Researcher: A phenylalanine beside an arginine, in a loop near a helical stretch, marks the site on our target, a nuclear transport factor 2 family protein from an unclassified Nocardia.

The target, possibly one domain of the protein: MTATAQQRADIIDAATRLFWFIDIRDWDAFPGVFAEVVTLDYSSIWGGEPATVTPAQIRADWEKLIGSFDATQHLLGNHLVTVDGDHAELTAVFQAVHILANRFGSPRWTLGGTYRIGLHLVGGQWKVDSMVMTAQWADGNKDILTLASGGQRPAAA

The starting 63-residue minibinder: MVTDEDFFAYYRRFKRSDGTKPSLEEFLEIKRRFLAENGVDDFQLDLSADELMDRANERLGYN

Computed backbone of the complex, before any changes:
């Protein structure tokens, strides 16, 4: 349960790299944050059930969706880290701002909530193997999410 | 205060004679006009545009 100081730092860094690569659109580096098989649960915003996917599938769907926004910015905080052998869990709060200029309304939509991120060691590096996003509030023009997705839920979400 | 029922009533005036559904962008333009005519920024509903569009189209019998 208790993480060492170095384990905590490495695990927070893995999660930080994930959202950093998304927001700067580094799709070449992005897949490397994940294990070979990943469970994604974004049902709090999309409905439906969790998905089991590969890093390539995540990259394909997220590059398409995230790339449709003019800008995105994820801010995470209040990190709590637990470690049990080669497995870890990180919980955090987040706020994610999405910008898309459009002729129908405001260009901004902000989503707030929590993440629960599972990780395990692969070759001495912590790799993300699960993400649960729980949406708690939103502000702004939710229509820009529909415009960005074309009205379609991403398969890897 | 406006409701989804107010919007559905408004949406009926855009029913097409050829039976085709509005596209997403056409739907969003109809929504924009409704909000502007009613002087509001959004509904009290927590629906995405695609969910609202599906409900609105069901009310017109497109399904």
């Amino acid at each position: 349960m208790t993480a060492t100081a170095q384990q905590r730092a490495d695990i927070i860094d893995a999660a930080t790299r994930l959202f950093w690569f998304i927001d700067i659109r580094d799709w070449d580096a992005f897949p490397g944050v994940f294990a070979e098989v990943v469970t994604l649960d974004y049902s709090s915003i999309w409905g439906g059930e969790p998905a089991t996917v590969t890093p390539a599938q995540i990259r394909a769907d997220w590059e398409k969706l995230i790339g449709s926004f003019d800008a995105t910015q994820h801010l995470l905080g209040n990190h709590l880290v637990t470690v049990d052998g080669d497995h870890a869990e990180l919980t955090a709060v987040f706020q994610a701002v999405h910008i898309l200029a459009n002729r129908f309304g405001s260009p901004r939509w902000t989503l707030g909530g929590t993440y629960r991120i599972g990780l395990h060691l692969v070759g001495g590096q912590w790799k993300v193997d699960s993400m649960v996003m729980t949406a708690q509030w939103a502000d702004g023009n939710k229509d820009i999410l529909t415009l960005a997705s074309g009205g379609q839920r991403p398969a890897a979400a | 205060m406006v409701t989804d029922e107010d919007f559905f009533a408004y949406y009926r005036r855009f029913k097409r004679s050829d039976g085709t559904k509005p596209s997403l962008e056409e739907f969003l333009e109809i929504k924009r006009r409704f909000l502007a005519e009613n002087g509001v920024d959004d509904f009290q509903l927590d629906l995405s545009a695609d969910e609202l569009m599906d409900r609105a189209n069901e009310r017109l019998g497109y399904n």

Modeller: Every structure and binding effect here is inferred by computation, not observed. The starting binder has no reliable placement on the target.

Researcher: What does L24->G + D50->S do, in the binder's second and third helices?

Modeller: Neither original residue has dependable contacts, and the candidate ranks worse. It finds no clear pose either, so the cause is unknown.

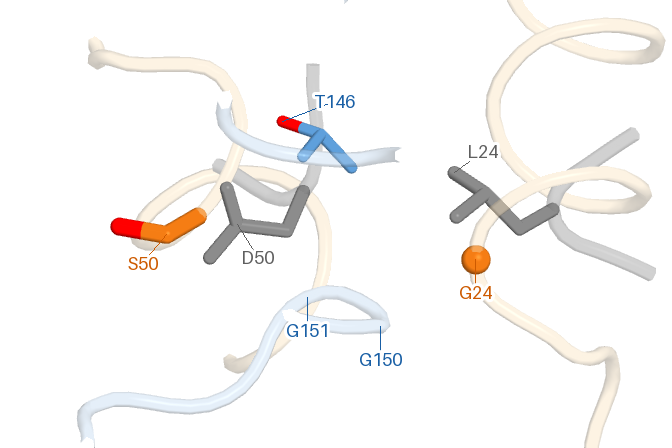
L24->G + D50->S near target T146, G150 and G151, with old side chains gray, new ones orange and target residues blue. In every panel, a dashed line is a polar contact in that particular model; the text counts only contacts that most of the models share.

Researcher: What about R13->E in the first helix + E29->D in the second + D50->M?

Modeller: Again there are no known contacts to lose. Computed binding goes down, and the placement stays uncertain.

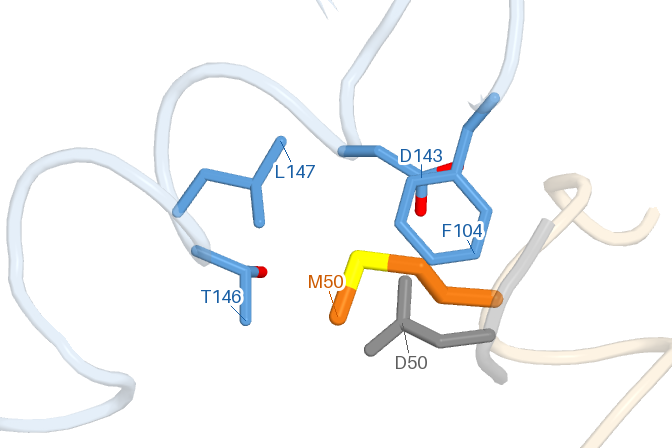
D50->M near target F104, D143, T146 and L147, with the old binder overlaid on the new pose.

Researcher: And S48->D + D50->M + M53->Y, in and just before the third helix?

Modeller: None has an established partner. This also ranks worse than the start, with no trustworthy pose to explain why.

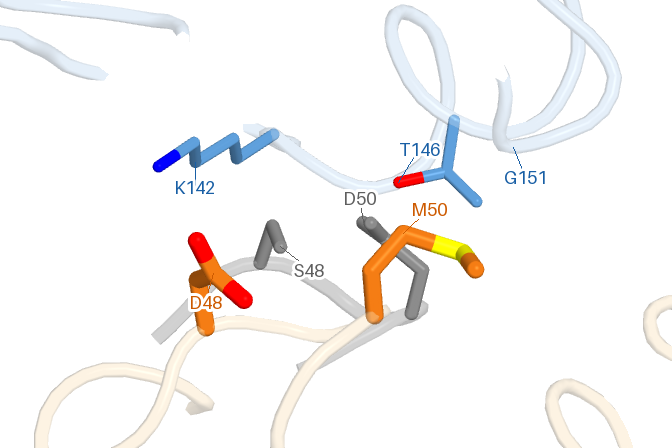
S48->D + D50->M near target K142, T146 and G151.

Researcher: How does R16->K, in a loop, + L24->I + R32->Y in the second helix fare?

Modeller: Their original contacts are likewise unknown. The ranking holds about level and the binder remains unplaced, so the start is still the baseline.

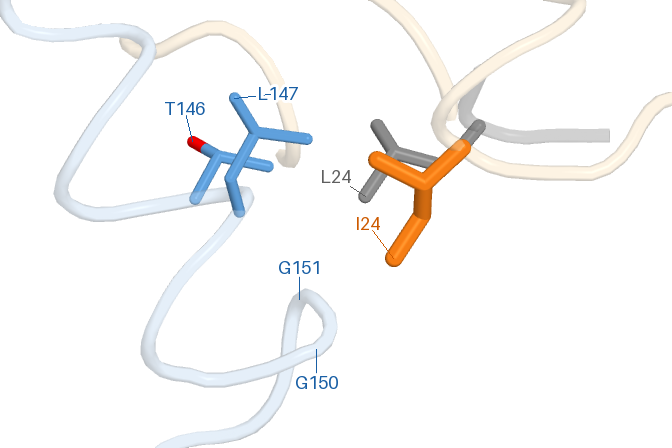
L24->I near target T146, L147, G150 and G151.

Researcher: What happens with R32->Y + A49->S + D50->M?

Modeller: From that same unplaced start, computed binding goes up, and this becomes the baseline. A definite pose appears. The binder's Y32 lies against target F104 and D143 and hydrogen-bonds to N141 and D143. Its S49 also hydrogen-bonds to D143, while M50 rests on target T146 and G151. Hydroxyls around an aspartate, flanked by nonpolar packing, plausibly anchor it. Y32 and M50 each appeared earlier without fixing a pose, so no single edit earns the credit.

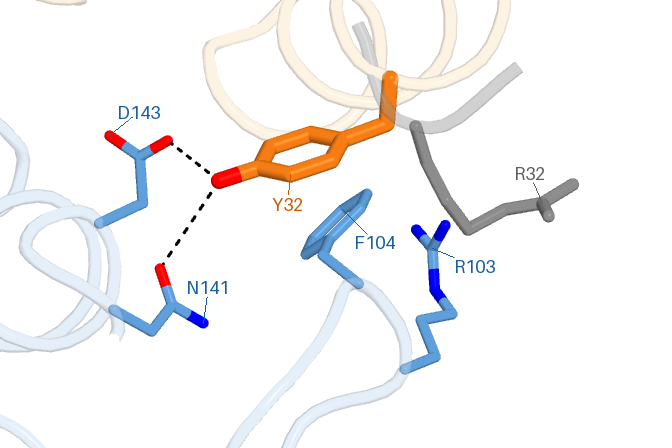
R32->Y near target R103, F104, N141 and D143.

Researcher: Then E25->Y + S49->K?

Modeller: E25, in the second helix, forms a salt bridge with target R103 and touches L147; S49 has its bond to D143. The candidate ranks far worse and loses its pose. Tyrosine cannot supply the negative charge, and lysine may be too long for the serine's place, though either could be responsible.

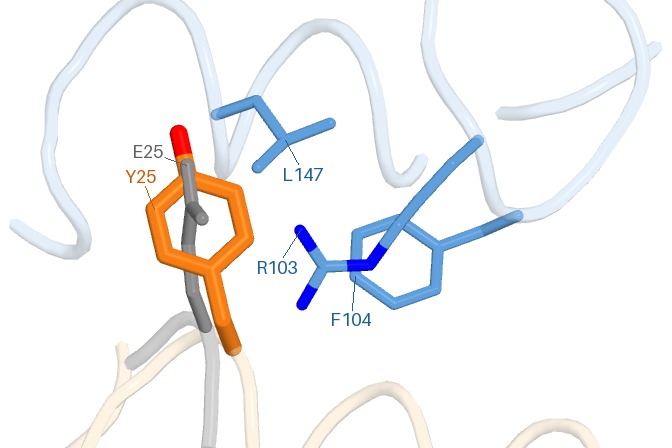
E25->Y near target R103, F104 and L147.

Researcher: What of L24->V + S48->D + M53->Y?

Modeller: L24 sits against target T146 and G150, while the other two have no lasting contact. This ranks better, and all three edits enter the baseline. V24 adds target L147, D48 pairs with K142, and Y53 covers G151. The binder's E25 also gains packing on R103 and F104, and S49 on T146. A closer fit and an extra charge pair probably help. D48 and Y53 were both in an earlier candidate that ranked worse, so their value may depend on their surroundings.

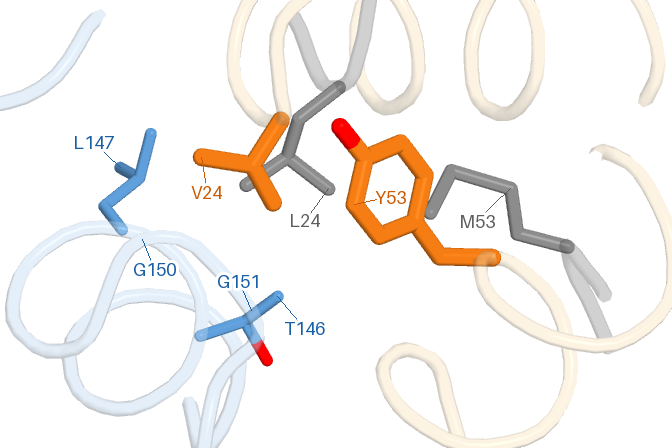
L24->V + M53->Y near target T146, L147, G150 and G151.

Researcher: And D42->E alone, in a binder loop?

Modeller: D42 lies near target D143, like charge against like. Computed binding goes up, so E42 is kept. It remains close to D143, and the contacts don't explain the gain. Perhaps the longer side chain positions its charge more comfortably.

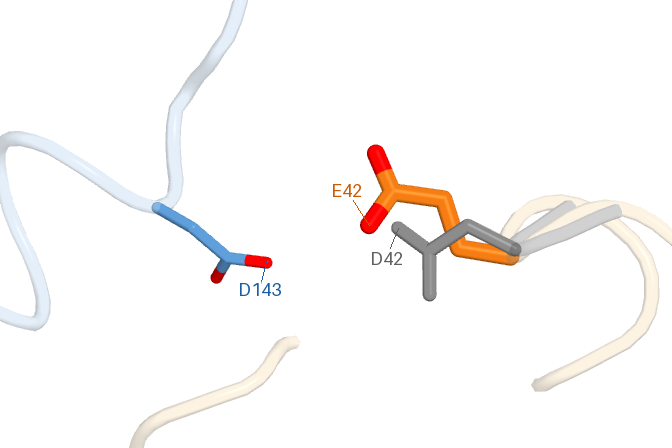
D42->E near target D143.

Researcher: What follows from R16->K + S49->A + M50->D?

Modeller: R16 makes no regular contact. S49 bonds to target D143 and touches T146, and M50 spans target W46, L145, T146 and G151. Computed binding goes down sharply. K16 still has no partner, and A49 keeps T146 but loses the hydrogen bond. D50 touches and hydrogen-bonds to T146, giving up the other three residues, while binder E25 loses L147. The missing hydroxyl and a charge in a largely nonpolar patch are both likely costs.

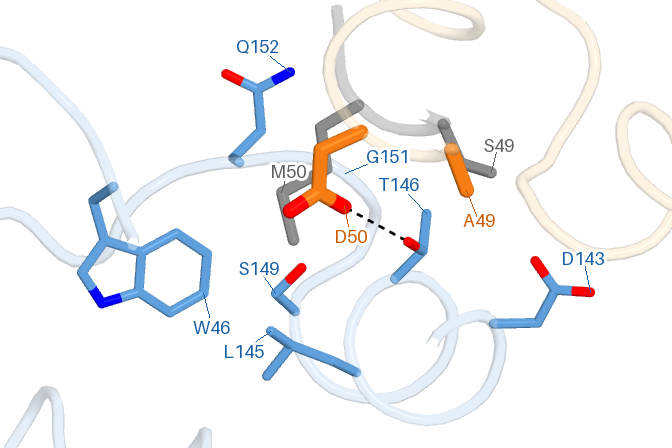
S49->A + M50->D near target W46, D143, L145, T146 and G151.

Researcher: How about K15->R + E29->D?

Modeller: K15, in a loop, has no steady partner; E29 forms a salt bridge with target R103. The candidate ranks about the same, and the baseline stands. R15 gains no contact, while D29 keeps the bridge and touches target F104. Both edits preserve charge, which may be why little changes.

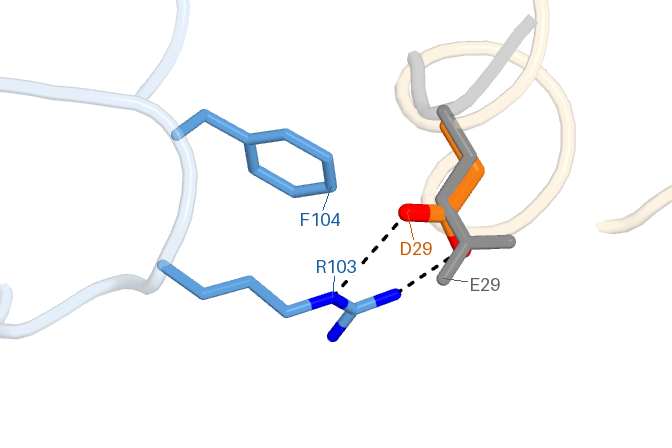
E29->D near target R103 and F104.

Researcher: And V24->M?

Modeller: V24 nestles against target T146, L147 and G150. With methionine, the design ranks far worse. M24 reaches G151 but leaves L147, and the neighbouring binder E25 loses F104. The long, unbranched chain seems to disturb how this helix sits, so being hydrophobic is apparently not enough.

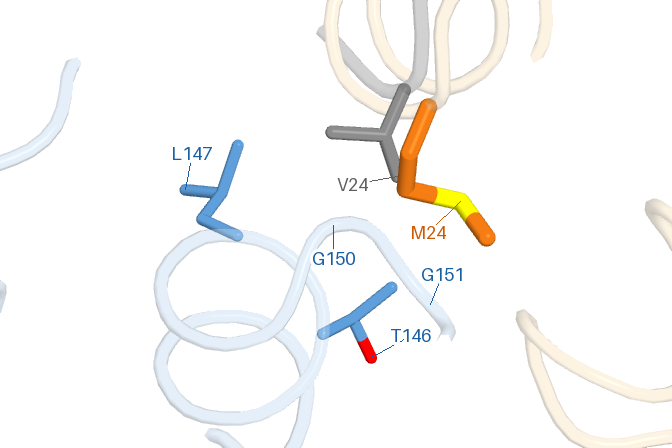
V24->M near target T146, L147, G150 and G151.

Researcher: What does E29->D do by itself?

Modeller: It replaces the glutamate paired with target R103. Computed binding is essentially unchanged, and the baseline keeps E29. Aspartate again holds the bridge and touches F104, suggesting that either acid can serve.

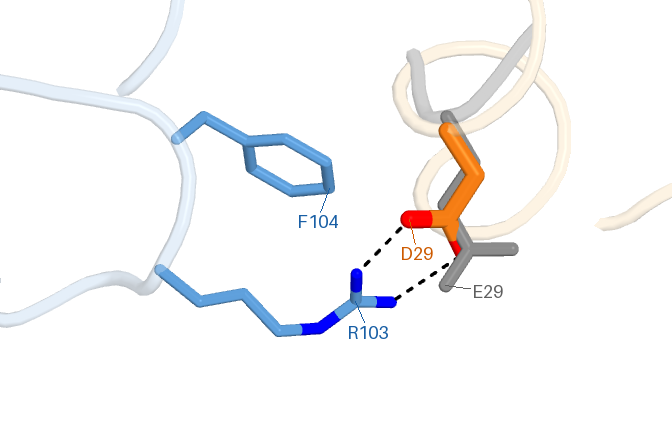
E29->D on its own, near target R103 and F104.

Researcher: What about V24->E + S49->A?

Modeller: These alter the valine on target T146, L147 and G150 and the serine on D143 and T146. Computed binding goes down steeply, and no credible pose remains. A charge against a nonpolar surface and the lost hydrogen bond could each contribute.

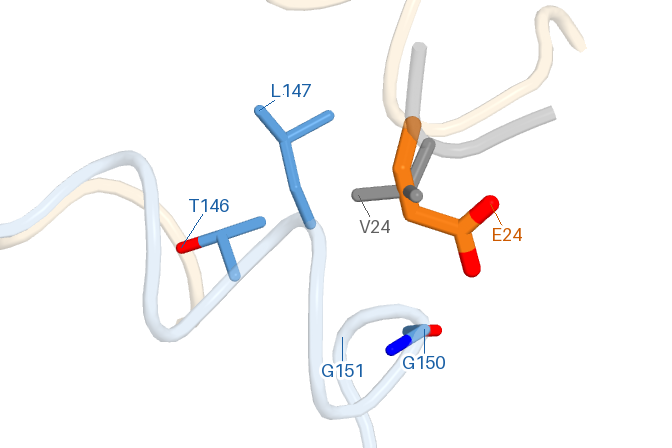
V24->E near target T146, L147, G150 and G151.

Researcher: And L28->T + E29->S, side by side in the second helix?

Modeller: L28 fits among target F104, D143 and L147, and E29 pairs with R103. The result ranks far worse, with its placement uncertain. Smaller polar residues presumably forfeit both the hydrophobic filling and the salt bridge, though their shares can't be separated.

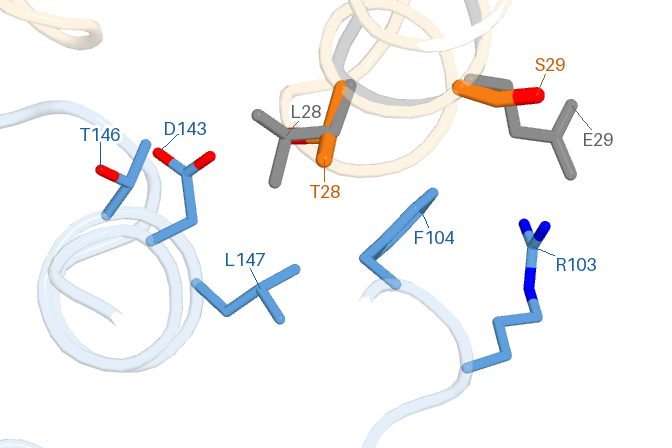
L28->T + E29->S overlaid on the baseline's pose, near target R103, F104, D143, T146 and L147.

Researcher: How does Y32->Q + V40->L + M50->D come out?

Modeller: Y32 leans on target F104 and D143, hydrogen-bonding to the latter. V40, in a loop, has no stable contact, and M50 covers the patch around target W46. Computed binding goes down a long way, and the pose becomes unreliable. Losing the aromatic ring and the methionine's packing together is a plausible cause.

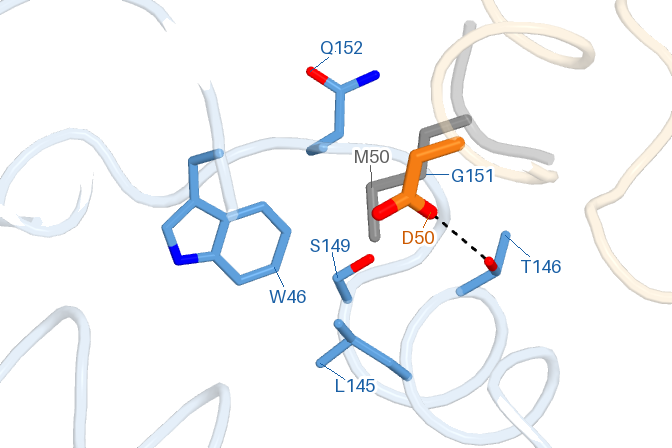
M50->D near target W46, L145, T146 and G151.

Researcher: And N38->H in the second helix + F43->S in the following loop?

Modeller: Neither residue consistently touches the target. The candidate ranks better and becomes the baseline. H38 and S43 make no steady contact either, so the interface offers no explanation; an effect on the binder's own shape is possible.

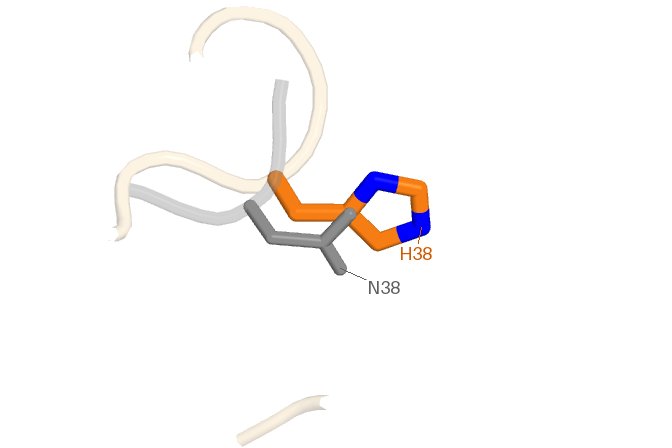
N38->H, with no target residue close enough to draw.

Researcher: Which design is best overall?

Modeller: That one, ranking far better than the start, with a confidently predicted interface. It carries L24->V + R32->Y + N38->H + D42->E + F43->S + S48->D + A49->S + D50->M + M53->Y.

Its sequence: MVTDEDFFAYYRRFKRSDGTKPSVEEFLEIKYRFLAEHGVDESQLDLDSMELYDRANERLGYN

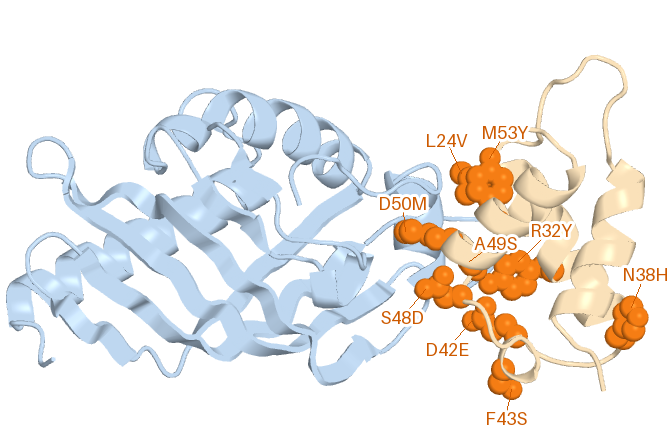
The whole final complex, with the target pale blue, the binder pale orange and side chains that differ from the start as orange spheres.

Researcher: So what does this target want from a binder?

Modeller: The predictions favor nonpolar packing bordered by matched charges and hydrogen bonds, mostly from the binder's second and third helices. They favor compact V24 against target T146, L147 and G150, L28 between target F104 and L147, and M50 across target W46, L145, T146 and G151, with Y53 alongside. Target D143 takes hydrogen bonds from binder Y32, whose ring also meets F104, and from small S49, plus a salt bridge from binder K31. Acids at binder positions 25 and 29 meet target R103, with either length tolerated at 29, and binder D48 meets K142.

The clearest thing to avoid is methionine at 24, which lowers computed binding on its own. With less certainty, since the edits come in groups, the predictions also disfavor acids at 24 or 50, smaller polar residues at 28 or 32, and removing the hydroxyl at 49 or the charges facing R103.